A binder for this site on the ABM domain-containing protein from Sphingomonadales faced a problem of mixed chemistry: it had to cover nonpolar side chains on the target's helices while accommodating the lysines, arginine and glutamates around them. All structures and outcomes described here were computed, and no affinity was measured.

Target sequence: MISTIVRFKLAPGETHEEALEEIKKTIPIYQAAAPALIRKAIHLDAEAGVGRSIYLWADRASAEAFFARASEMIKAKTGHAPDVEYLDCDIVVDNQSGDVIFN

Starting minibinder: STEETIRQIQDILRRVGERYARELERRTAGKGLSPSELHRAEIPSVAAAVIAALDEMEAKGIDFVLH

Predicted complex (target, then binder):
Amino acid sequence: MISTIVRFKLAPGETHEEALEEIKKTIPIYQAAAPALIRKAIHLDAEAGVGRSIYLWADRASAEAFFARASEMIKAKTGHAPDVEYLDCDIVVDNQSGDVIFN
Amino acid sequence: STEETIRQIQDILRRVGERYARELERRTAGKGLSPSELHRAEIPSVAAAVIAALDEMEAKGIDFVLH
Repeated sequence: MISTIVRFKLAPGETHEEALEEIKKTIPIYQAAAPALIRKAIHLDAEAGVGRSIYLWADRASAEAFFARASEMIKAKTGHAPDVEYLDCDIVVDNQSGDVIFN
Repeated sequence: STEETIRQIQDILRRVGERYARELERRTAGKGLSPSELHRAEIPSVAAAVIAALDEMEAKGIDFVLH
């Protein structure tokens, strides 16, 4: 398993509600990424104009393939690489399922 | 609207997913692969199906923002 953290900026003057509307459009993509994408949590700070998403992936290859393509699309549109951090996941404690996963 | 964009993306994902499922069946037909071998071969293909959907979204001018 591997975690990824995406740090992103809101557009100048973009409200929390506007950012949520844009995020909603992407939900089907992340639902379709199952079972490779196990979970995604999206965090907005509209006052600071930033956001952070935390992904949990079943495997590194899936995460790398997704972000390689997504980064190409974002670079082509904005001229900037997205901020993606990869964190190997050694242990998962999931209280909703009651599972403990050792990797 | 947001709802219309979601429907467009869902339609793309459905069509690409169906195409991927047919291609996997074609690639494995007559090979005698076990269920676990098919499952292992699918891991890259699941990522490929999502990536192909992103490609089609780009071609259709449907904006994708990485969050």

The 67-residue binder met the target with two helices and a C-terminal tail. Each round made replacements in the template, meaning the best design up to that point.

The first round made I9F/Q10F in the binder's first helix, where Ile9 and Gln10 both rested against the target's Pro28. The variant was predicted to bind far less tightly than the template. It had no reliable pose. Two aromatic rings may have crowded the proline, though neither was tested alone.

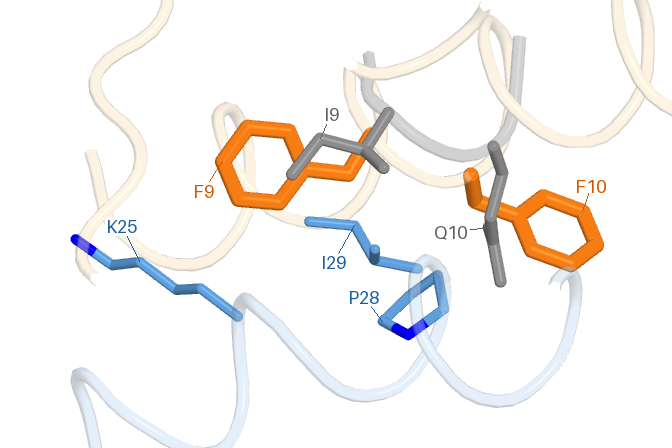
I9F/Q10F near the target's Lys25, Pro28 and Ile29, with old side chains in gray, new ones in orange and target residues in blue. The close-ups each come from a single predicted structure, whose polar contacts are dashed; a bond that most other predictions lack is treated as absent in the text.

Round two combined I51W/V65Y. The binder's Ile51 had contacted the target's Ala65, Phe66 and Arg69, while its Val65 grazed the target's Thr26 and Ile74. Of the two designs, the better predicted binder was the template. Trp51 kept its partners and hydrogen-bonded to the Ala65 backbone, and Tyr65 lay against the target's Ile74 and Thr78. However, the binder's Leu54 lost the target's Phe66, so the added bulk may have disturbed neighboring packing.

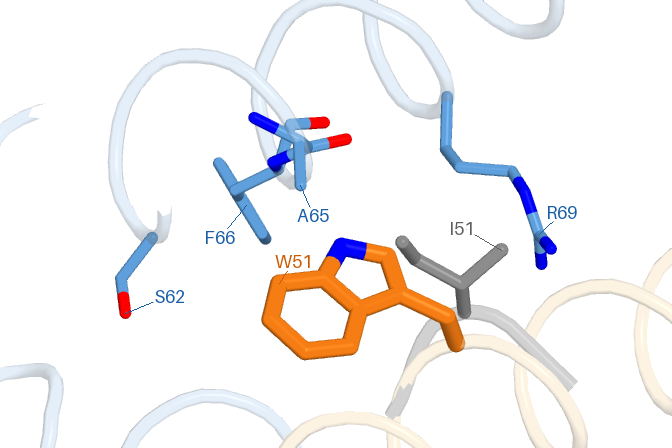
I51W beside the target's Ala65, Phe66 and Arg69.

T2Y replaced a binder threonine that hydrogen-bonded to the target's Glu21 and leaned on its Lys25. It was a setback for predicted binding. The complex could not be modelled with confidence. Tyrosine retains a hydroxyl, but probably held it too far out for the same bond.

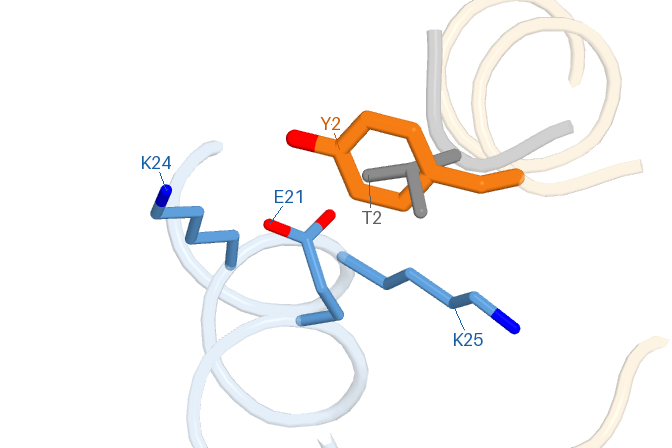
T2Y beside the target's Glu21, Lys24 and Lys25.

Next came L13R/F64V. The binder's Leu13 had covered the target's Pro28 and Ala32, and its Phe64 the target's Thr26, Ile29 and Met73. The computed outcome, relative to the template, was a loss. No dependable pose emerged. Either a charge on a nonpolar patch or the removal of a broad ring could have been responsible.

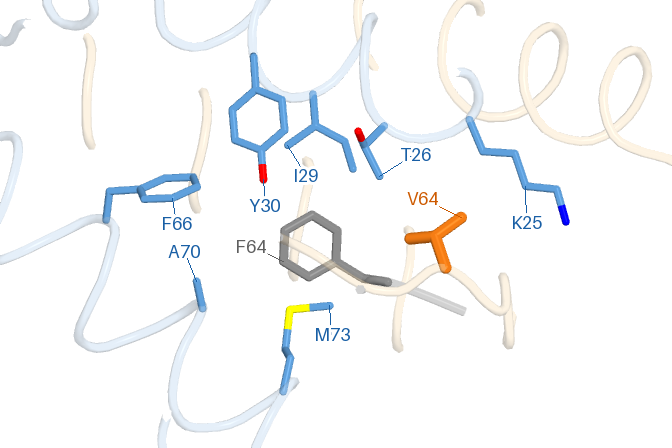
F64V among the target's Thr26, Ile29 and Met73.

L13Y put an aromatic residue in place of the same leucine over the target's Pro28 and Ala32. Prediction placed it below the template. Its position on the target was uncertain, but together with the arginine variant it suggested that this patch suited a compact, nonpolar partner.

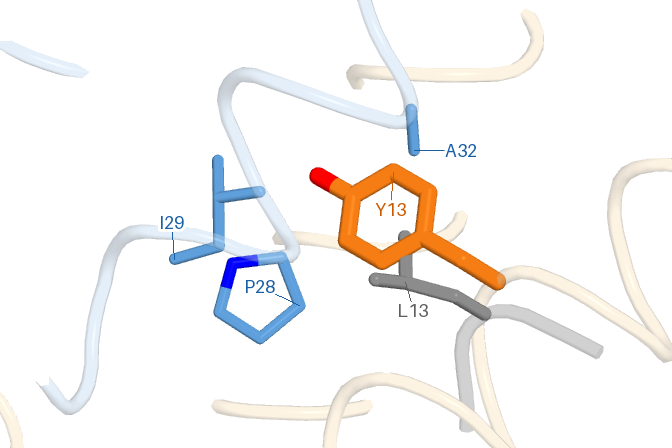
L13Y beside the target's Pro28, Ile29 and Ala32.

L54E altered the binder's second helix, where Leu54 sat against the target's Ile29, Phe66 and Met73. This complex was predicted to be much weaker than the template's. No credible arrangement was found, plausibly because a carboxylate would give up water there without polar partners to compensate.

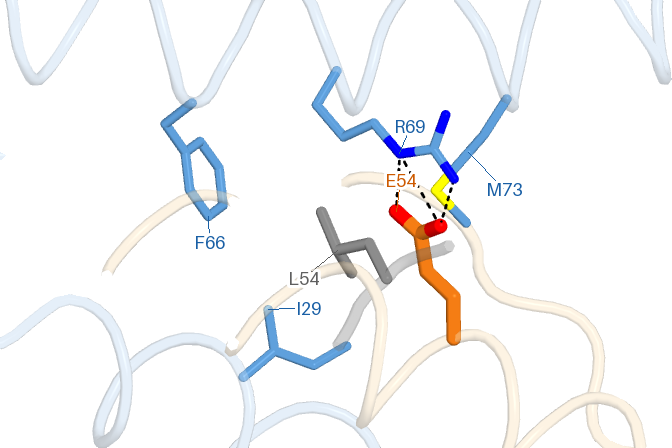
L54E among the target's Ile29, Phe66, Arg69 and Met73.

L54V shortened that leucine while keeping a hydrocarbon opposite the same target residues. Between variant and template, the prediction favored the template. Val54 still touched Ile29 and Met73 but no longer reached Phe66. Nonpolar character apparently needed enough length to go with it.

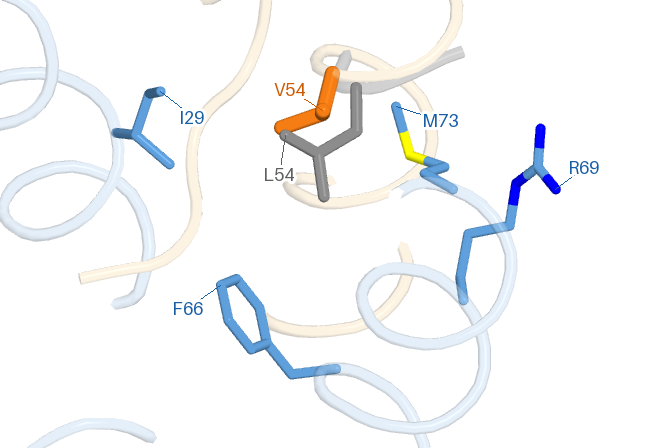
L54V facing the target's Ile29, Phe66 and Met73.

Round eight paired T2E/Q10V, changing the binder's hydrogen-bond partner for the target's Glu21 and one of its contacts with the target's Pro28. The pair was a severe setback for modelled binding. The pose was unresolved. Repulsion between the new glutamate and Glu21 was a possible cause, but the valine's share could not be separated.

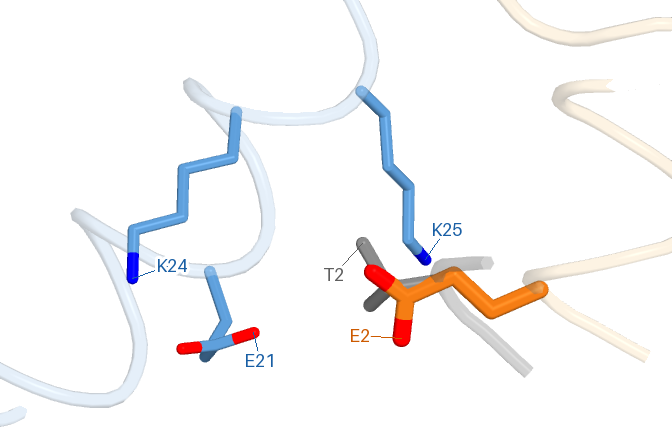
T2E beside the target's Glu21, Lys24 and Lys25.

L13Y/L66I again replaced the leucine over the target's Pro28 and Ala32, along with the binder's Leu66, which nestled among the target's Val6, Phe66, Phe67, Ala70, Ile74 and Pro82. The predicted result against the template was a loss, without a trustworthy pose. Since L13Y alone had done likewise, little could be concluded about the isoleucine.

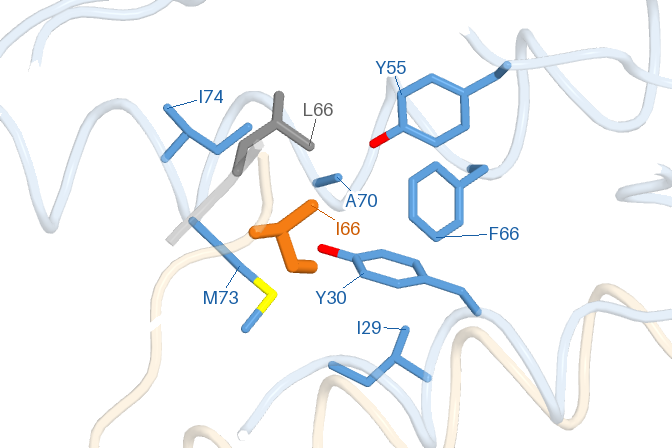
L66I among the target's Tyr30, Phe66, Ala70 and Ile74.

L54W enlarged the binder residue lying on the target's Ile29, Phe66 and Met73. The calculation put it behind the template. It yielded no convincing complex, and the indole was probably too large for the space that leucine had filled.

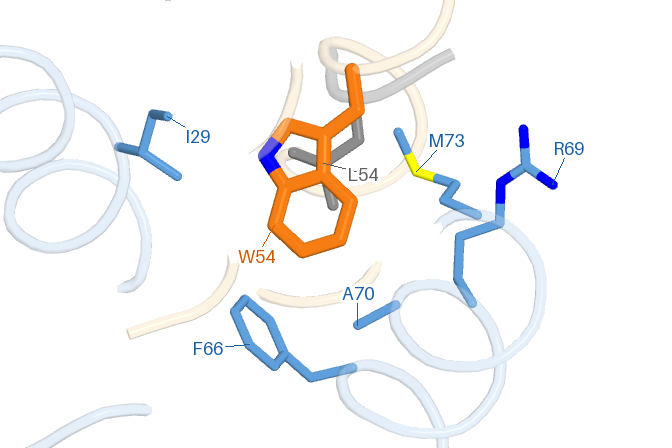
L54W among the target's Ile29, Phe66, Ala70 and Met73.

I9V/L54F trimmed the binder's Ile9, which touched the target's Pro28, and put a smaller ring than tryptophan at Leu54's nonpolar site. The variant was expected to bind far more weakly than the template. Its placement was unreliable. The result agreed with a poor fit for rings at position 54, although Val9 may also have contributed.

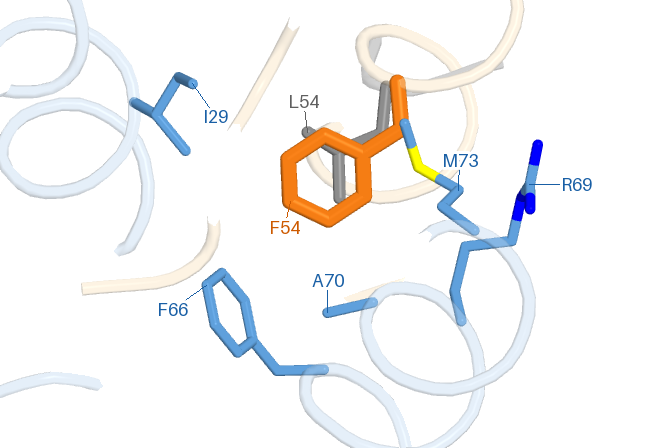
L54F among the target's Ile29, Phe66 and Met73.

D63E lengthened an aspartate in the binder's tail that formed a salt bridge with the target's Lys77 and lay near the like charge of its Glu22. Neither design emerged as the better predicted binder. Glu63 kept the bridge and was no longer close to Glu22, so either acid seemed adequate. The starting design remained the template.

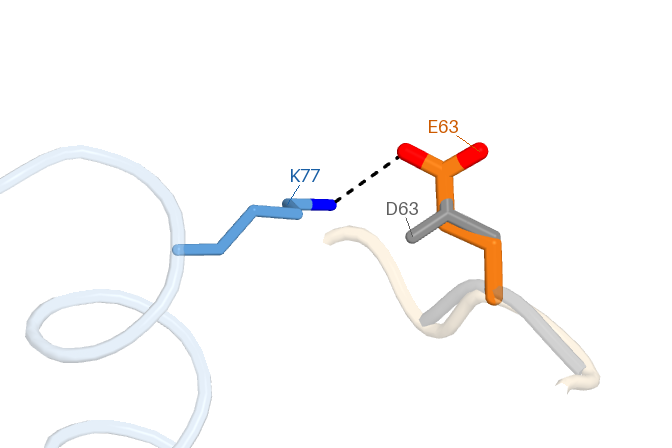
D63E beside the target's Lys77.

Round thirteen made H39R/V65I. The binder's His39 had no persistent target contact, and its Val65 only brushed the target's Thr26 and Ile74. The pair brought a large improvement in predicted binding and became the template. Ile65 pressed against the target's Lys77 and made a backbone hydrogen bond to its Glu22, while the binder's Asp63 gained one to the target's Lys25. Arg39 found no lasting partner. A better-seated tail was a plausible explanation, though this round could not divide the credit.

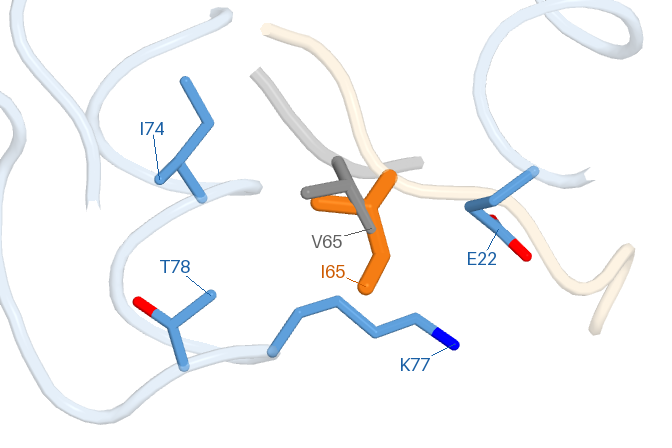
V65I near the target's Glu22, Ile74, Lys77 and Thr78.

L54D/I65V put an acid in place of the binder's Leu54, then touching the target's Ile29 and Met73, and removed the isoleucine that met the target's Glu22 and Lys77. Against the new template, the computed outcome was a heavy loss. No pose was well supported. As with glutamate, a charge at position 54 was probably costly, and the return to valine may have added to that.

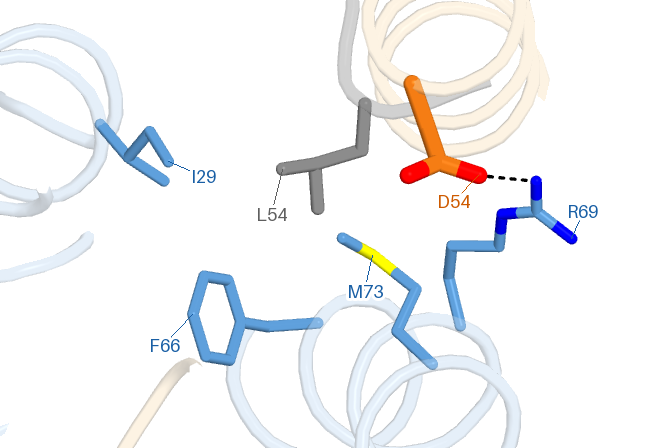
L54D among the target's Ile29, Phe66 and Met73.

K31L/E42R changed two binder residues without steady target contacts, Lys31 in a loop and Glu42 in the second helix. Prediction ranked the variant above the template, and both replacements were carried forward. Leu31 still had no steady contact and Arg42 only skimmed the target's Ala34 and Pro35, but the binder's Ile43 now met the target's Ala36 and Ala58. The helix may have settled differently, although the replaced residues' own contacts did not explain the gain.

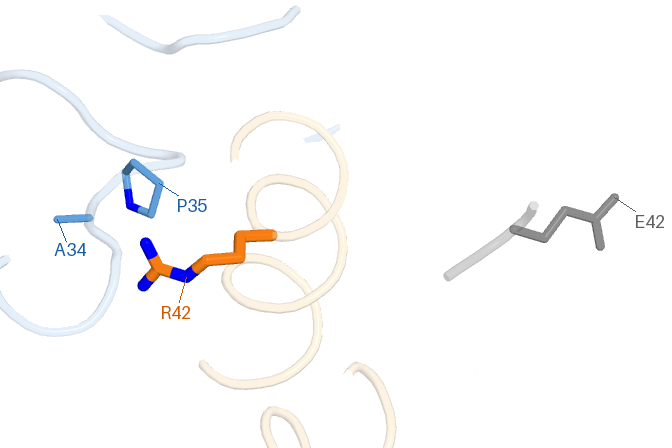
E42R near the target's Ala34 and Pro35, with the old binder laid onto the new pose.

I65H replaced the binder's Ile65, which in this template lay only loosely against the target's Glu22, Thr26, Ile74 and Lys77. The variant was predicted to bind about as tightly as the template, which was kept. Histidine made the same light contacts, suggesting that this position could accept some polarity.

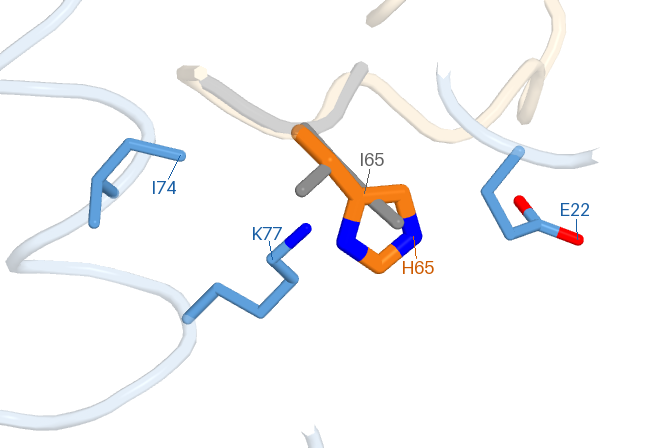
I65H near the target's Glu22, Ile74 and Lys77.

I51V took a carbon from the binder residue that lay on the target's Ala65, Phe66 and Arg69. Of the two, the better predicted binder was the variant, which became the template. Val51 kept Ala65 and Arg69 but let go of Phe66. In the binder's tail, Phe64 gained the target's Thr26, and Asp63 and Ile65 recovered their backbone hydrogen bonds. Less bulk may have let the binder seat better, consistent with the poorer result for the tryptophan-containing pair.

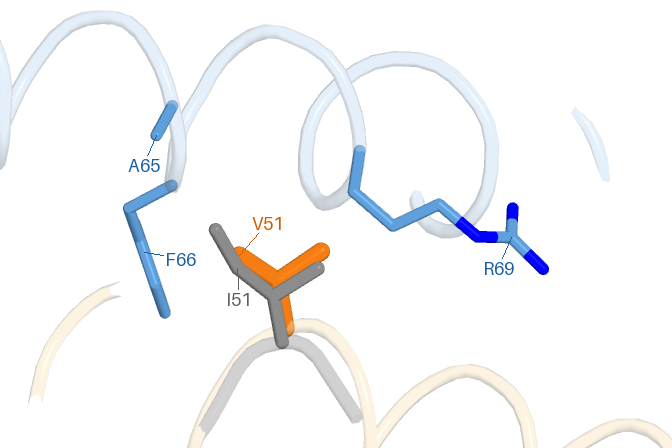
I51V beside the target's Ala65, Phe66 and Arg69.

I65V shortened the binder's Ile65, by then packed against the target's Glu22 and Lys77 and hydrogen-bonded to Glu22 through the backbone. It was a setback for predicted binding. Val65 made only glancing contacts, and the backbone bonds from binder positions 63 and 65 disappeared. This single reversal supported a contribution from V65I to the earlier gain, perhaps because valine was too small to steady the tail.

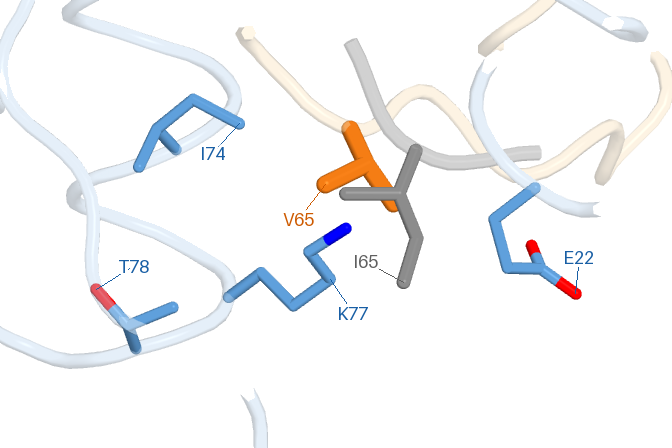
I65V near the target's Glu22, Ile74, Lys77 and Thr78.

The best design overall carried K31L/H39R/E42R/I51V/V65I. It had a confidently modelled interface and was predicted to bind far better than the starting design.

Final sequence: STEETIRQIQDILRRVGERYARELERRTAGLGLSPSELRRARIPSVAAAVVAALDEMEAKGIDFILH

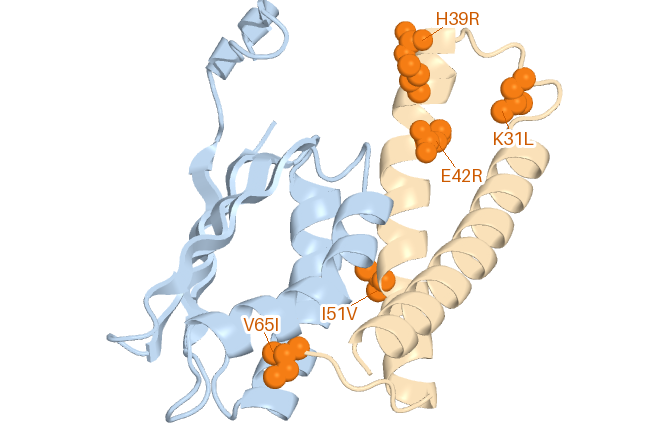
The whole final complex, with the target in pale blue, the binder in pale orange and side chains that differ from the start as orange spheres.

Overall, the predictions favored nonpolar side chains of moderate size at the center of the interface. Binder position 54, facing the target's Ile29, Phe66 and Met73, did best with leucine, and every shorter, aromatic or acidic variant fared worse. Leucine was also preferred at binder position 13, over the target's Pro28 and Ala32, while valine suited position 51, against the target's Ala65 and Arg69. In the binder's tail, isoleucine or histidine was favored at position 65, where isoleucine had outperformed valine. Its neighbors Phe64 and Leu66 supplied further nonpolar packing, though neither was varied alone.

Around that center, the favored designs kept the binder's Thr2 for the target's Glu21 and an acid at binder position 63 for the target's Lys77. The binder's Asp55 and Glu58 paired with the target's Arg69, and its His67 made backbone hydrogen bonds to the target's Tyr30, Lys40 and Ser53, but those binder residues went untested. Leu31, Arg39 and Arg42 in the binder came with predicted gains without being isolated. The predictions argued most consistently against charges on the nonpolar patches and bulky rings on the target-facing sides of the binder's helices.